The target is large ribosomal subunit protein eL30 from Candidatus Lokiarchaeota.

Target sequence: MSYKRGQQKLKKRKRTSAKLSFDENKEINVAVKTGKVLLGTKSVLKQLSMGDLKLLILANNAPKQVVDQIKLFNNCLETPVPIFTSKNSSWDLGAVCAKPFWVSTVGILSEGNSSILKVIK

Starting binder sequence: GREEFIEAYKEAFEEVKELFKEYVEKNGEEYEDQFEDFVLGNEEIIKEMEDPNVYEEIFEKNYAPLIAFREYLRKELQ

Here is the predicted structure of the unmutated complex.
């Protein structure tokens, strides 16, 4: 009887964590804190040529110039990196990344403990 | 009107841009990327305010964040 109770308690803990709805902002923040992430357009463009990016995130108001540059560089790769447009403005995306400044582009090298890669279809 | 909203935004943007330049000089080249994003983003905001149908909404959405960033930079540069 105690064996069964122990297993159910473990399932409950995991299940509670897994049942939370997907929260884009939480997952981005967790990726920044526990993973490997690049903030800013210039850093991301440089890293595109070096590889290892798993996901590109653009603010919903990223300037056309930024979007065009990211897409241009990305399309030159043998395997383009998936692009996700965030619901956040660049100001809000900066705040989600725990930075006091504007962030138009985020590059994910490692998602860490986040589930942010689930935005990839 | 719209011209007054645009001028108020531009004035704040130029002030914050100068403070951010000083912040980058003090804190290192690693912040140059964020500075460039800040400049391009706010230039786009100003361009969007040229639309007479949405300029007030654009201003209201973005002006408070710009002023909040100004105050952050002022504290960091003291």
């Amino acid at each position: 009887m105690s064996y069964k109770r122990g297993q159910q308690k473990l399932k409950k803990r995991k299940r509670t964590s897994a049942k939370l709805s997907f929260d884009e902002n939480k997952e981005i923040n967790v990726a920044v804190k526990t993973g490997k992430v690049l903030l800013g357009t210039k850093s991301v463009l440089k890293q595109l040529s070096m590889g290892d990016l798993k996901l590109l995130i653009l603010a919903n108001n990223a300037p056309k110039q930024v979007v065009d540059q990211i897409k241009l560089f990305n399309n030159c790769l043998e395997t383009p990196v998936p692009i996700f447009t965030s619901k956040n403005s660049s100001w809000d995306l900066g705040a989600v990344c725990a930075k006091p400044f504007w962030v138009s582009t985020v590059g994910i090298l490692s998602e860490g403990n986040s589930s942010i890669l689930k935005v990839i279809k | 009107g719209r011209e007054e909203f645009i001028e108020a935004y531009k004035e704040a943007f130029e002030e914050v841009k100068e403070l951010f330049k000083e912040y980058v000089e003090k804190n290192g080249e690693e912040y140059e990327d964020q500075f460039e994003d800040f400049v391009l983003g706010n230039e786009e905001i100003i361009k969007e305010m040229e639309d007479p149908n949405v300029y007030e909404e654009i201003f209201e959405k973005n002006y408070a964040p710009l002023i909040a960033f100004r105050e952050y930079l002022r504290k960091e540069l003291q």

All structures and binding outcomes here are computed predictions, not measurements.

The first design changes the binder's glutamine 34 to histidine, leucine 40 to isoleucine and lysine 61 to glutamate. Together these replacements are predicted to be harmless but bring no gain. In helix 2, His34 keeps the contact with target Phe101 and adds target Leu39, while Ile40 rests against target Pro63, which leucine only grazed. Binder Asp33, however, loses its hydrogen bond to the backbone of target Thr41, so gains and losses may cancel. The starting binder remains the best design so far.

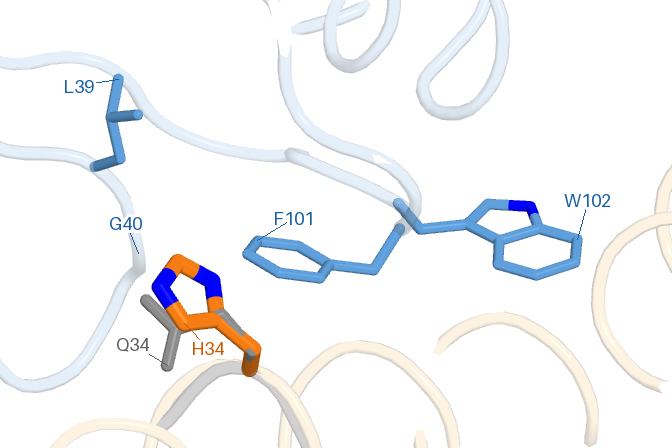
Glutamine 34 to histidine near target Leu39 and Phe101, with the old binder laid onto the new pose; old side chains are gray, new ones orange and target residues blue. These views use one predicted model apiece and draw its polar contacts as dashes; the discussion ignores those that don't recur across predictions.

The next design changes lysine 61 to alanine, in binder helix 3. Computed binding stays about level. Neither side chain has a lasting contact with the target, which probably explains why the charge can be removed. The replacement is not kept.

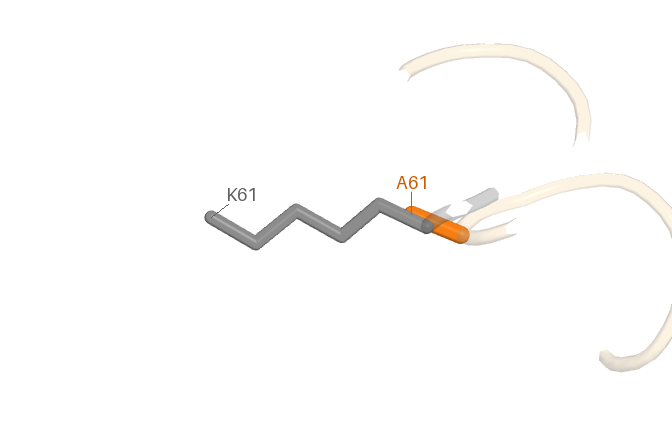
Lysine 61 to alanine, with no target residue close enough to be drawn.

Changing glutamate 44 to aspartate, in helix 2, has a neutral predicted effect. The shorter side chain carries the same negative charge and still lies against target Pro63. The starting binder stays in place.

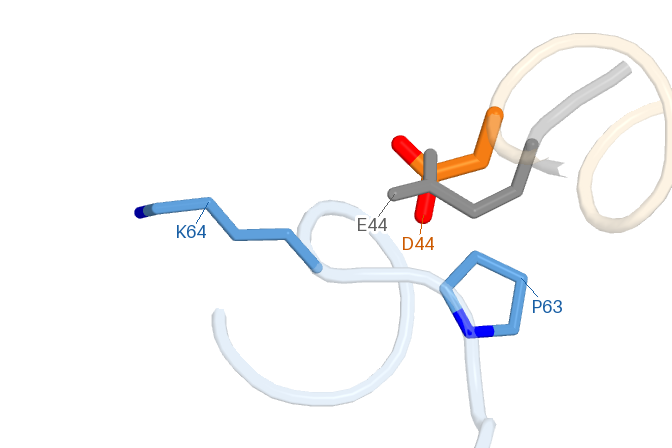
Glutamate 44 to aspartate, beside target Pro63 and Lys64.

Glutamate 36 to glutamine, also in helix 2, is expected to leave affinity about the same. Both the acid and its neutral amide only brush target Lys42, so the charge seems to contribute little here. Glutamate is retained.

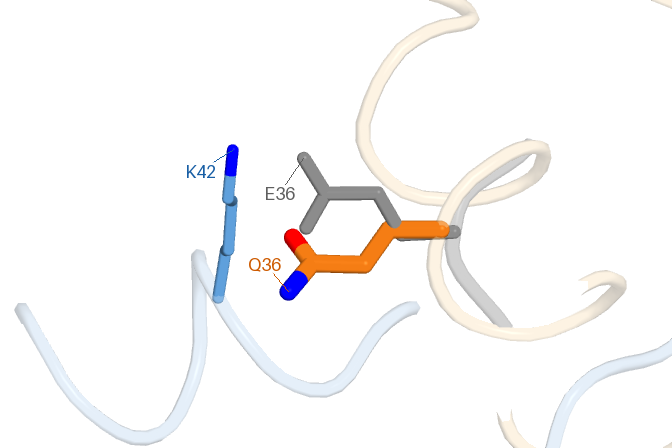
Glutamate 36 to glutamine, beside target Lys42.

Another design combines tyrosine 31 to lysine, glutamate 36 to lysine and aspartate 37 to leucine, all in helix 2. Computed binding goes down. Before the change, binder Tyr31 lies against target Phe101, and binder Asp37 hydrogen bonds to both the backbone and the side chain of target Thr41. A leucine side chain cannot make those bonds, and lysine at 36 would bring a like charge near target Lys42. These are only possible causes, since the variant cannot be placed reliably on the target. It is set aside.

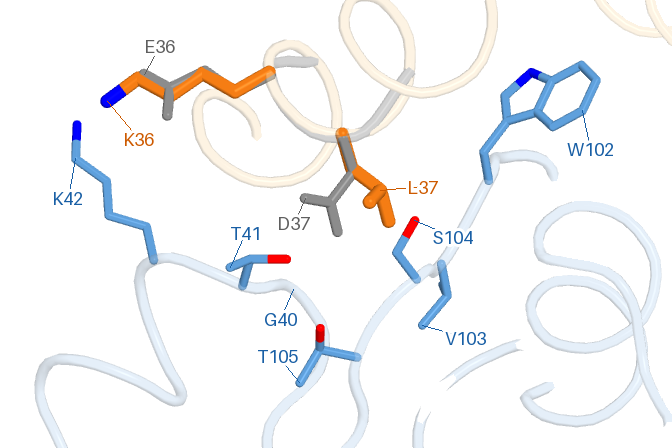
Aspartate 37 to leucine and glutamate 36 to lysine near target Thr41 and Lys42, with the variant laid onto the earlier design's pose.

Tyrosine 31 to lysine now comes with aspartate 37 to serine and leucine 66 to phenylalanine. This combination is predicted to be harmful. Serine is polar, but it is shorter than aspartate and uncharged, so it may be a poorer partner for target Thr41. The original Leu66, in binder helix 3, only skims target Trp102. Again the binding geometry is uncertain, and the design is dropped. Because both this design and the previous one alter binder Tyr31 and Asp37, the roles of the two cannot be separated.

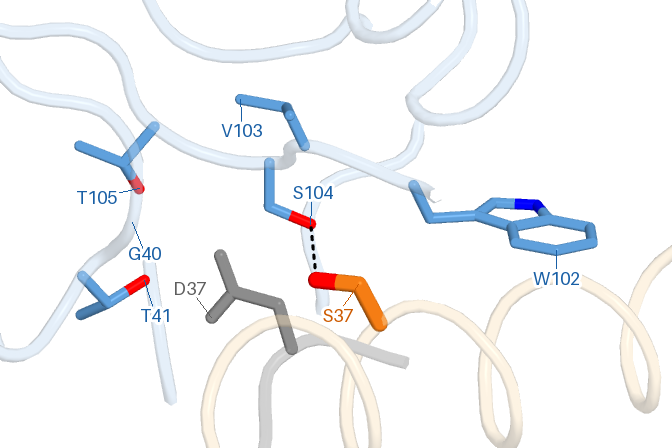
Aspartate 37 to serine, near target Thr41, Trp102 and Ser104.

Next come asparagine 42 to methionine, glutamate 44 to aspartate and lysine 47 to glutamate, all in helix 2. Computed binding goes up sharply. Whereas binder Asn42 hardly reaches target Trp102, Met42 fits against both target Trp91 and Trp102. Binder Asp44 stays on target Pro63 and adds a hydrogen bond to the backbone of target Lys64. Position 47 has no lasting contact before or after. Elsewhere, binder Phe38 now meets target Trp91, binder Asn62 hydrogen bonds to that same tryptophan, and the backbone of binder Asp37 bonds to target Trp102.

Methionine is a plausible contributor, since a flexible, nonpolar side chain suits broad aromatic rings and Asp44 alone made little difference, but no design isolates it. All three replacements are carried forward in the new best design so far.

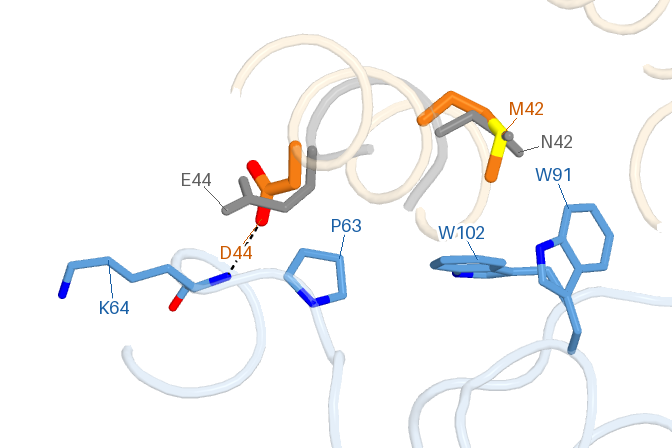
Glutamate 44 to aspartate and asparagine 42 to methionine, with target Pro63, Lys64, Trp91 and Trp102.

On this background, phenylalanine 69 to glutamine, in helix 3, is expected to enhance affinity. The phenylalanine touches target Trp91, Pro100 and Phe101. Glutamine gives up that packing for a hydrogen bond to the backbone of Pro100, whose carbonyl can accept one from an amide. Binder Tyr72 also gains contact with target Phe101, while binder Leu40 leaves target Pro63. A well-placed polar group can apparently be worth more than a ring, even beside aromatic residues. Gln69 is kept.

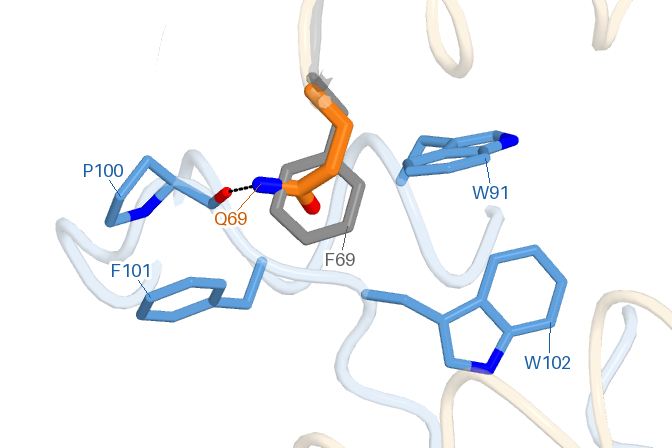
Phenylalanine 69 to glutamine, near target Trp91, Pro100 and Phe101.

For aspartate 33 to lysine, in helix 2, the predicted effect is strongly negative. Binder Asp33 sits against target Gly40 and Lys42, and hydrogen bonds to the backbone of target Thr41, Lys42 and Ser43 as well as to the Ser43 side chain. This resembles a carboxylate capping the start of a helix, where exposed backbone NH groups favor negative charge. Lysine cannot accept those bonds and has the opposite charge, which may be why no dependable bound arrangement emerges. Aspartate stays.

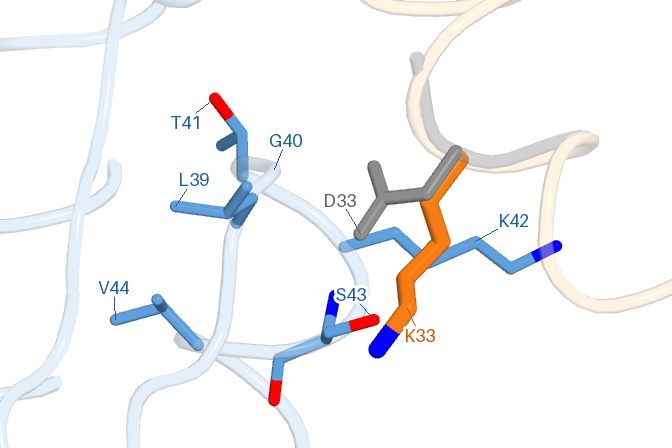
Aspartate 33 to lysine near target Gly40, Thr41, Lys42 and Ser43, with the variant laid onto the earlier design's pose.

At the neighboring position, glutamine 34 to tyrosine is predicted to be helpful. Glutamine touches only target Phe101, whereas tyrosine also reaches target Leu39, Lys99 and Val103. Its large ring probably covers this mostly nonpolar patch more fully; even a lysine offers a hydrocarbon stem to lean on. Tyr34 joins the best design so far.

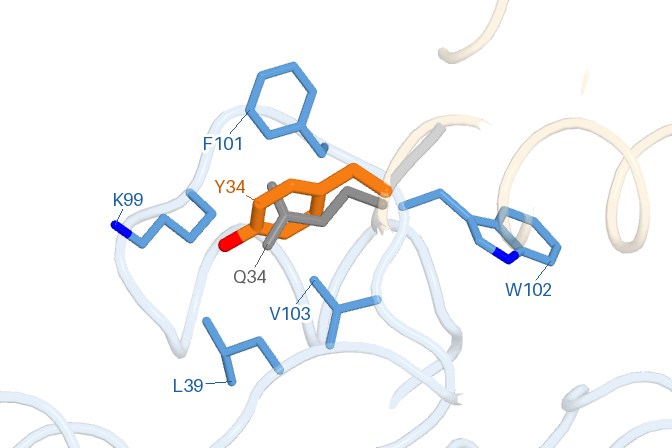
Glutamine 34 to tyrosine, among target Leu39, Lys99, Phe101 and Val103.

Proline 65 to valine, in helix 3, is expected to reduce affinity. Proline rests on target Trp91, and valine contacts both Trp91 and Trp102. Yet binder Phe38 and Met42 both lose Trp91, with Phe38 meeting Trp102 instead. Binder Asp37 also trades its packing against target Thr41 for contacts with target Ser104. The branched side chain seems to gain its extra contact at its neighbors' expense, and proline is retained.

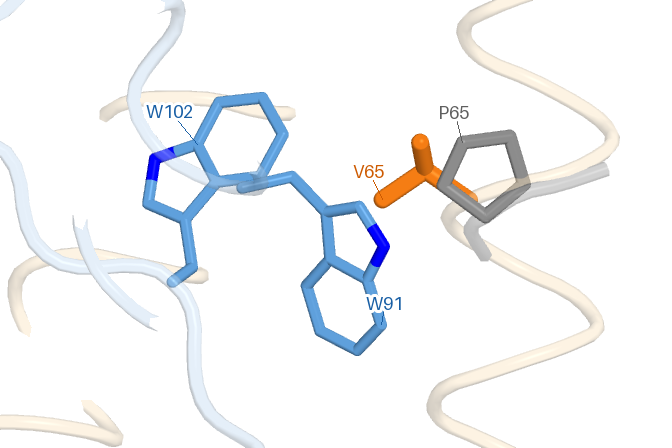
Proline 65 to valine, beside target Trp91 and Trp102.

The following design changes tyrosine 34 to leucine, asparagine 62 to arginine and glutamine 69 to phenylalanine. Computed binding goes down steeply. Leu34 keeps only target Phe101 from the patch that tyrosine covered. In helix 3, Arg62 loses the hydrogen bond to target Trp91 and finds no stable partner, while Phe69 exchanges the bond to target Pro100 for packing against target Trp91 and Phe101. Binder Phe38 and Met42 also come off Trp91. Undoing two earlier gains probably explains part of the loss, but the share due to arginine is unknown. None of the three is kept.

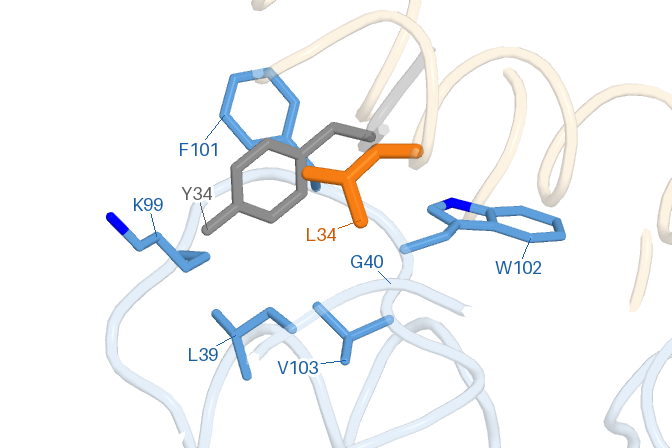
Tyrosine 34 to leucine, near target Leu39, Lys99, Phe101 and Val103.

Glycine 41 to tryptophan, in helix 2, is predicted to be very harmful. Glycine makes only glancing contact with target Pro63 and Trp102. Tryptophan presses against both, reaches target Asn61 and Ser90, and hydrogen bonds to that serine. Meanwhile, binder Phe38 and Met42 lose target Trp91, and the backbone of binder Asp37 loses its bond to target Trp102. The lack of a side chain at 41 may be what lets the helix sit closely, and glycine stays.

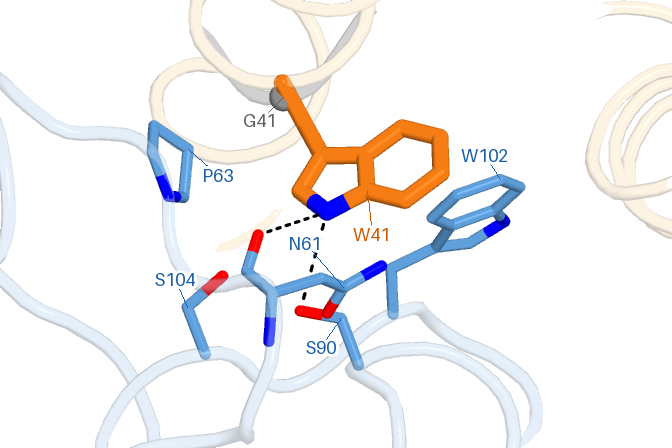
Glycine 41 to tryptophan, with target Asn61, Pro63, Ser90 and Trp102.

Returning to helix 3, proline 65 to tryptophan has a large negative predicted effect. The new ring extends beyond target Trp91 to Phe101 and Trp102. Binder Asn62 now touches Trp91 without hydrogen bonding to it, and binder Phe38 and Met42 lose it altogether. Valine and tryptophan thus both disturb the packing around Trp91, suggesting that proline's compact shape suits this spot. The replacement is discarded.

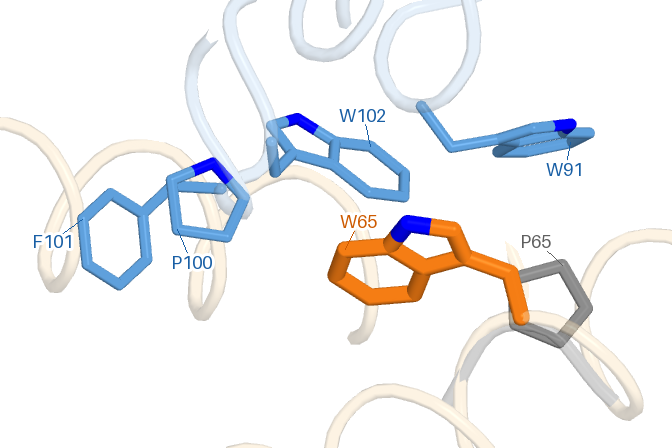
Proline 65 to tryptophan, near target Trp91, Phe101 and Trp102.

With tyrosine 34 to methionine, computed binding goes down. Like glutamine and leucine at this position, methionine contacts only target Phe101, leaving target Leu39, Lys99 and Val103 behind. New contacts of binder Phe38 with target Trp102 and binder Leu66 with target Trp91 do not make up the difference. Nonpolar character alone seems insufficient without the breadth of tyrosine, which is retained.

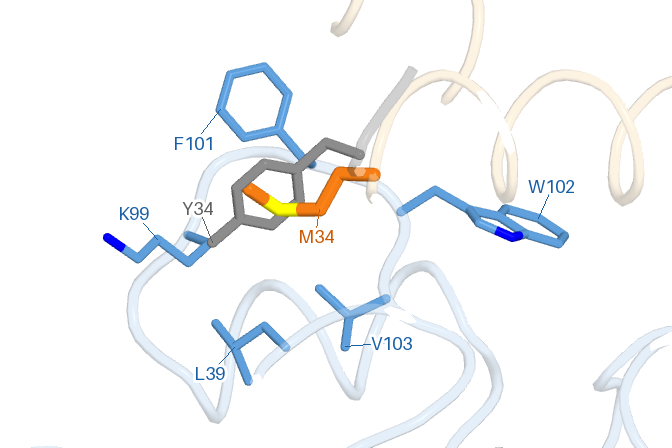
Tyrosine 34 to methionine, beside target Leu39, Lys99, Phe101 and Val103.

One turn along helix 2, phenylalanine 38 to methionine is expected to reduce affinity. Phenylalanine lies against target Trp91, but methionine meets target Trp102 instead, and binder Gln69 picks up a contact with Trp91. A rigid aromatic ring may support that tryptophan better than a flexible chain does. Phe38 stays.

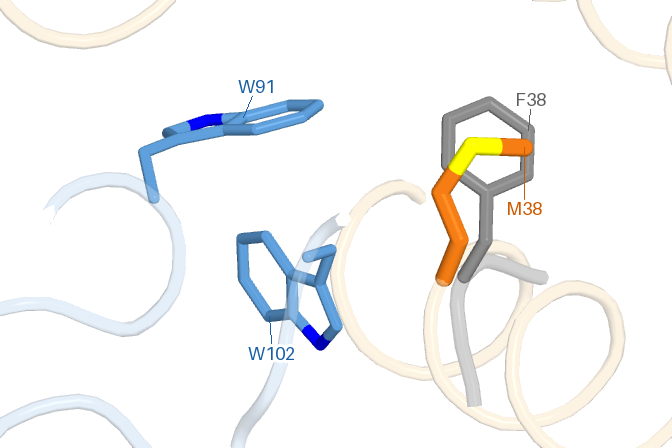
Phenylalanine 38 to methionine, beside target Trp91 and Trp102.

Glutamate 36 to arginine leaves computed binding essentially unchanged. In the best design so far, binder Glu36 forms a salt bridge with target Lys42. Arginine only grazes that lysine, and binder Asp33 loses its bond to the backbone of target Thr41. The lost contacts do not explain the neutral result, though salt bridges exposed to water often contribute little. The replacement is not adopted.

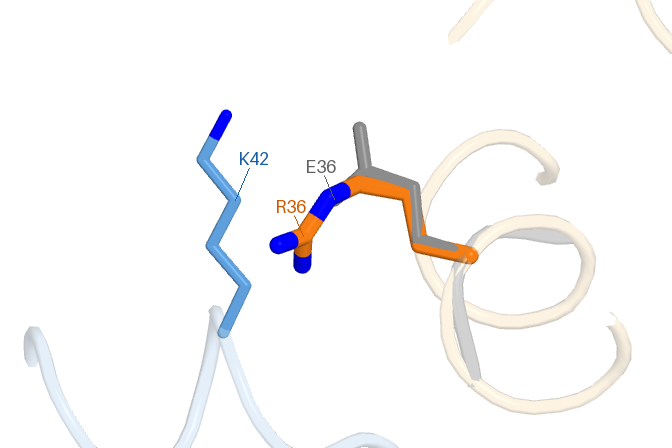
Glutamate 36 to arginine, beside target Lys42.

The best design overall carries glutamine 34 to tyrosine, asparagine 42 to methionine, glutamate 44 to aspartate, lysine 47 to glutamate and phenylalanine 69 to glutamine. Its predicted binding is far better than that of the starting binder, and its interface is modelled with confidence.

Final binder sequence: GREEFIEAYKEAFEEVKELFKEYVEKNGEEYEDYFEDFVLGMEDIIEEMEDPNVYEEIFEKNYAPLIAQREYLRKELQ

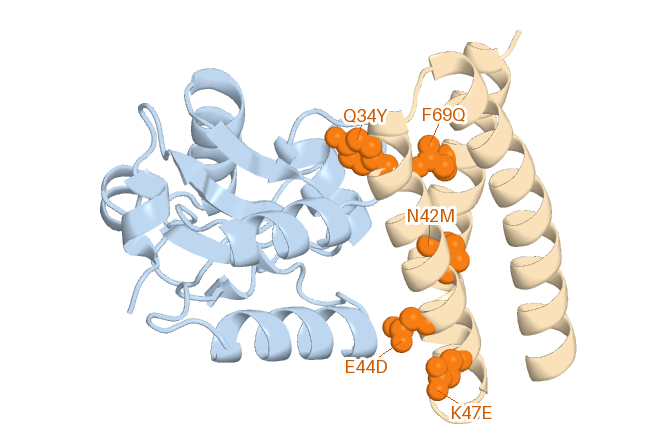
The whole final complex, with the target in pale blue, the binder in pale orange and the side chains that differ from the start as orange spheres.

Against this target, the predictions favor a polar anchor beside a closely fitted nonpolar surface. The anchor is binder Asp33, whose short acidic side chain bonds to the target backbone from Thr41 to Ser43. Binder Asp37 appears to support it at Thr41, although it is only ever replaced alongside other residues. At binder position 34, tyrosine is the favored side chain for spanning target Leu39, Lys99, Phe101 and Val103, while binder Phe20, Tyr23, Tyr31 and Tyr72 also gather around Phe101.

Around target Trp91 and Trp102, the favored binder has an aromatic Phe38, a flexible nonpolar Met42 and a hydrogen-bonding Asn62, though the last two are never tested alone. Gly41 and Pro65 seem to leave room for that arrangement, and at 69 an amide that reaches the backbone of target Pro100 is preferred to phenylalanine. Binder positions 36, 44 and 61 tolerate the single replacements tried. The predictions argue against lysine at 33, against giving up the rings at 34 and 38, and against bulkier side chains at 41 or 65, which add contacts of their own while Phe38 and Met42 lose their hold on target Trp91.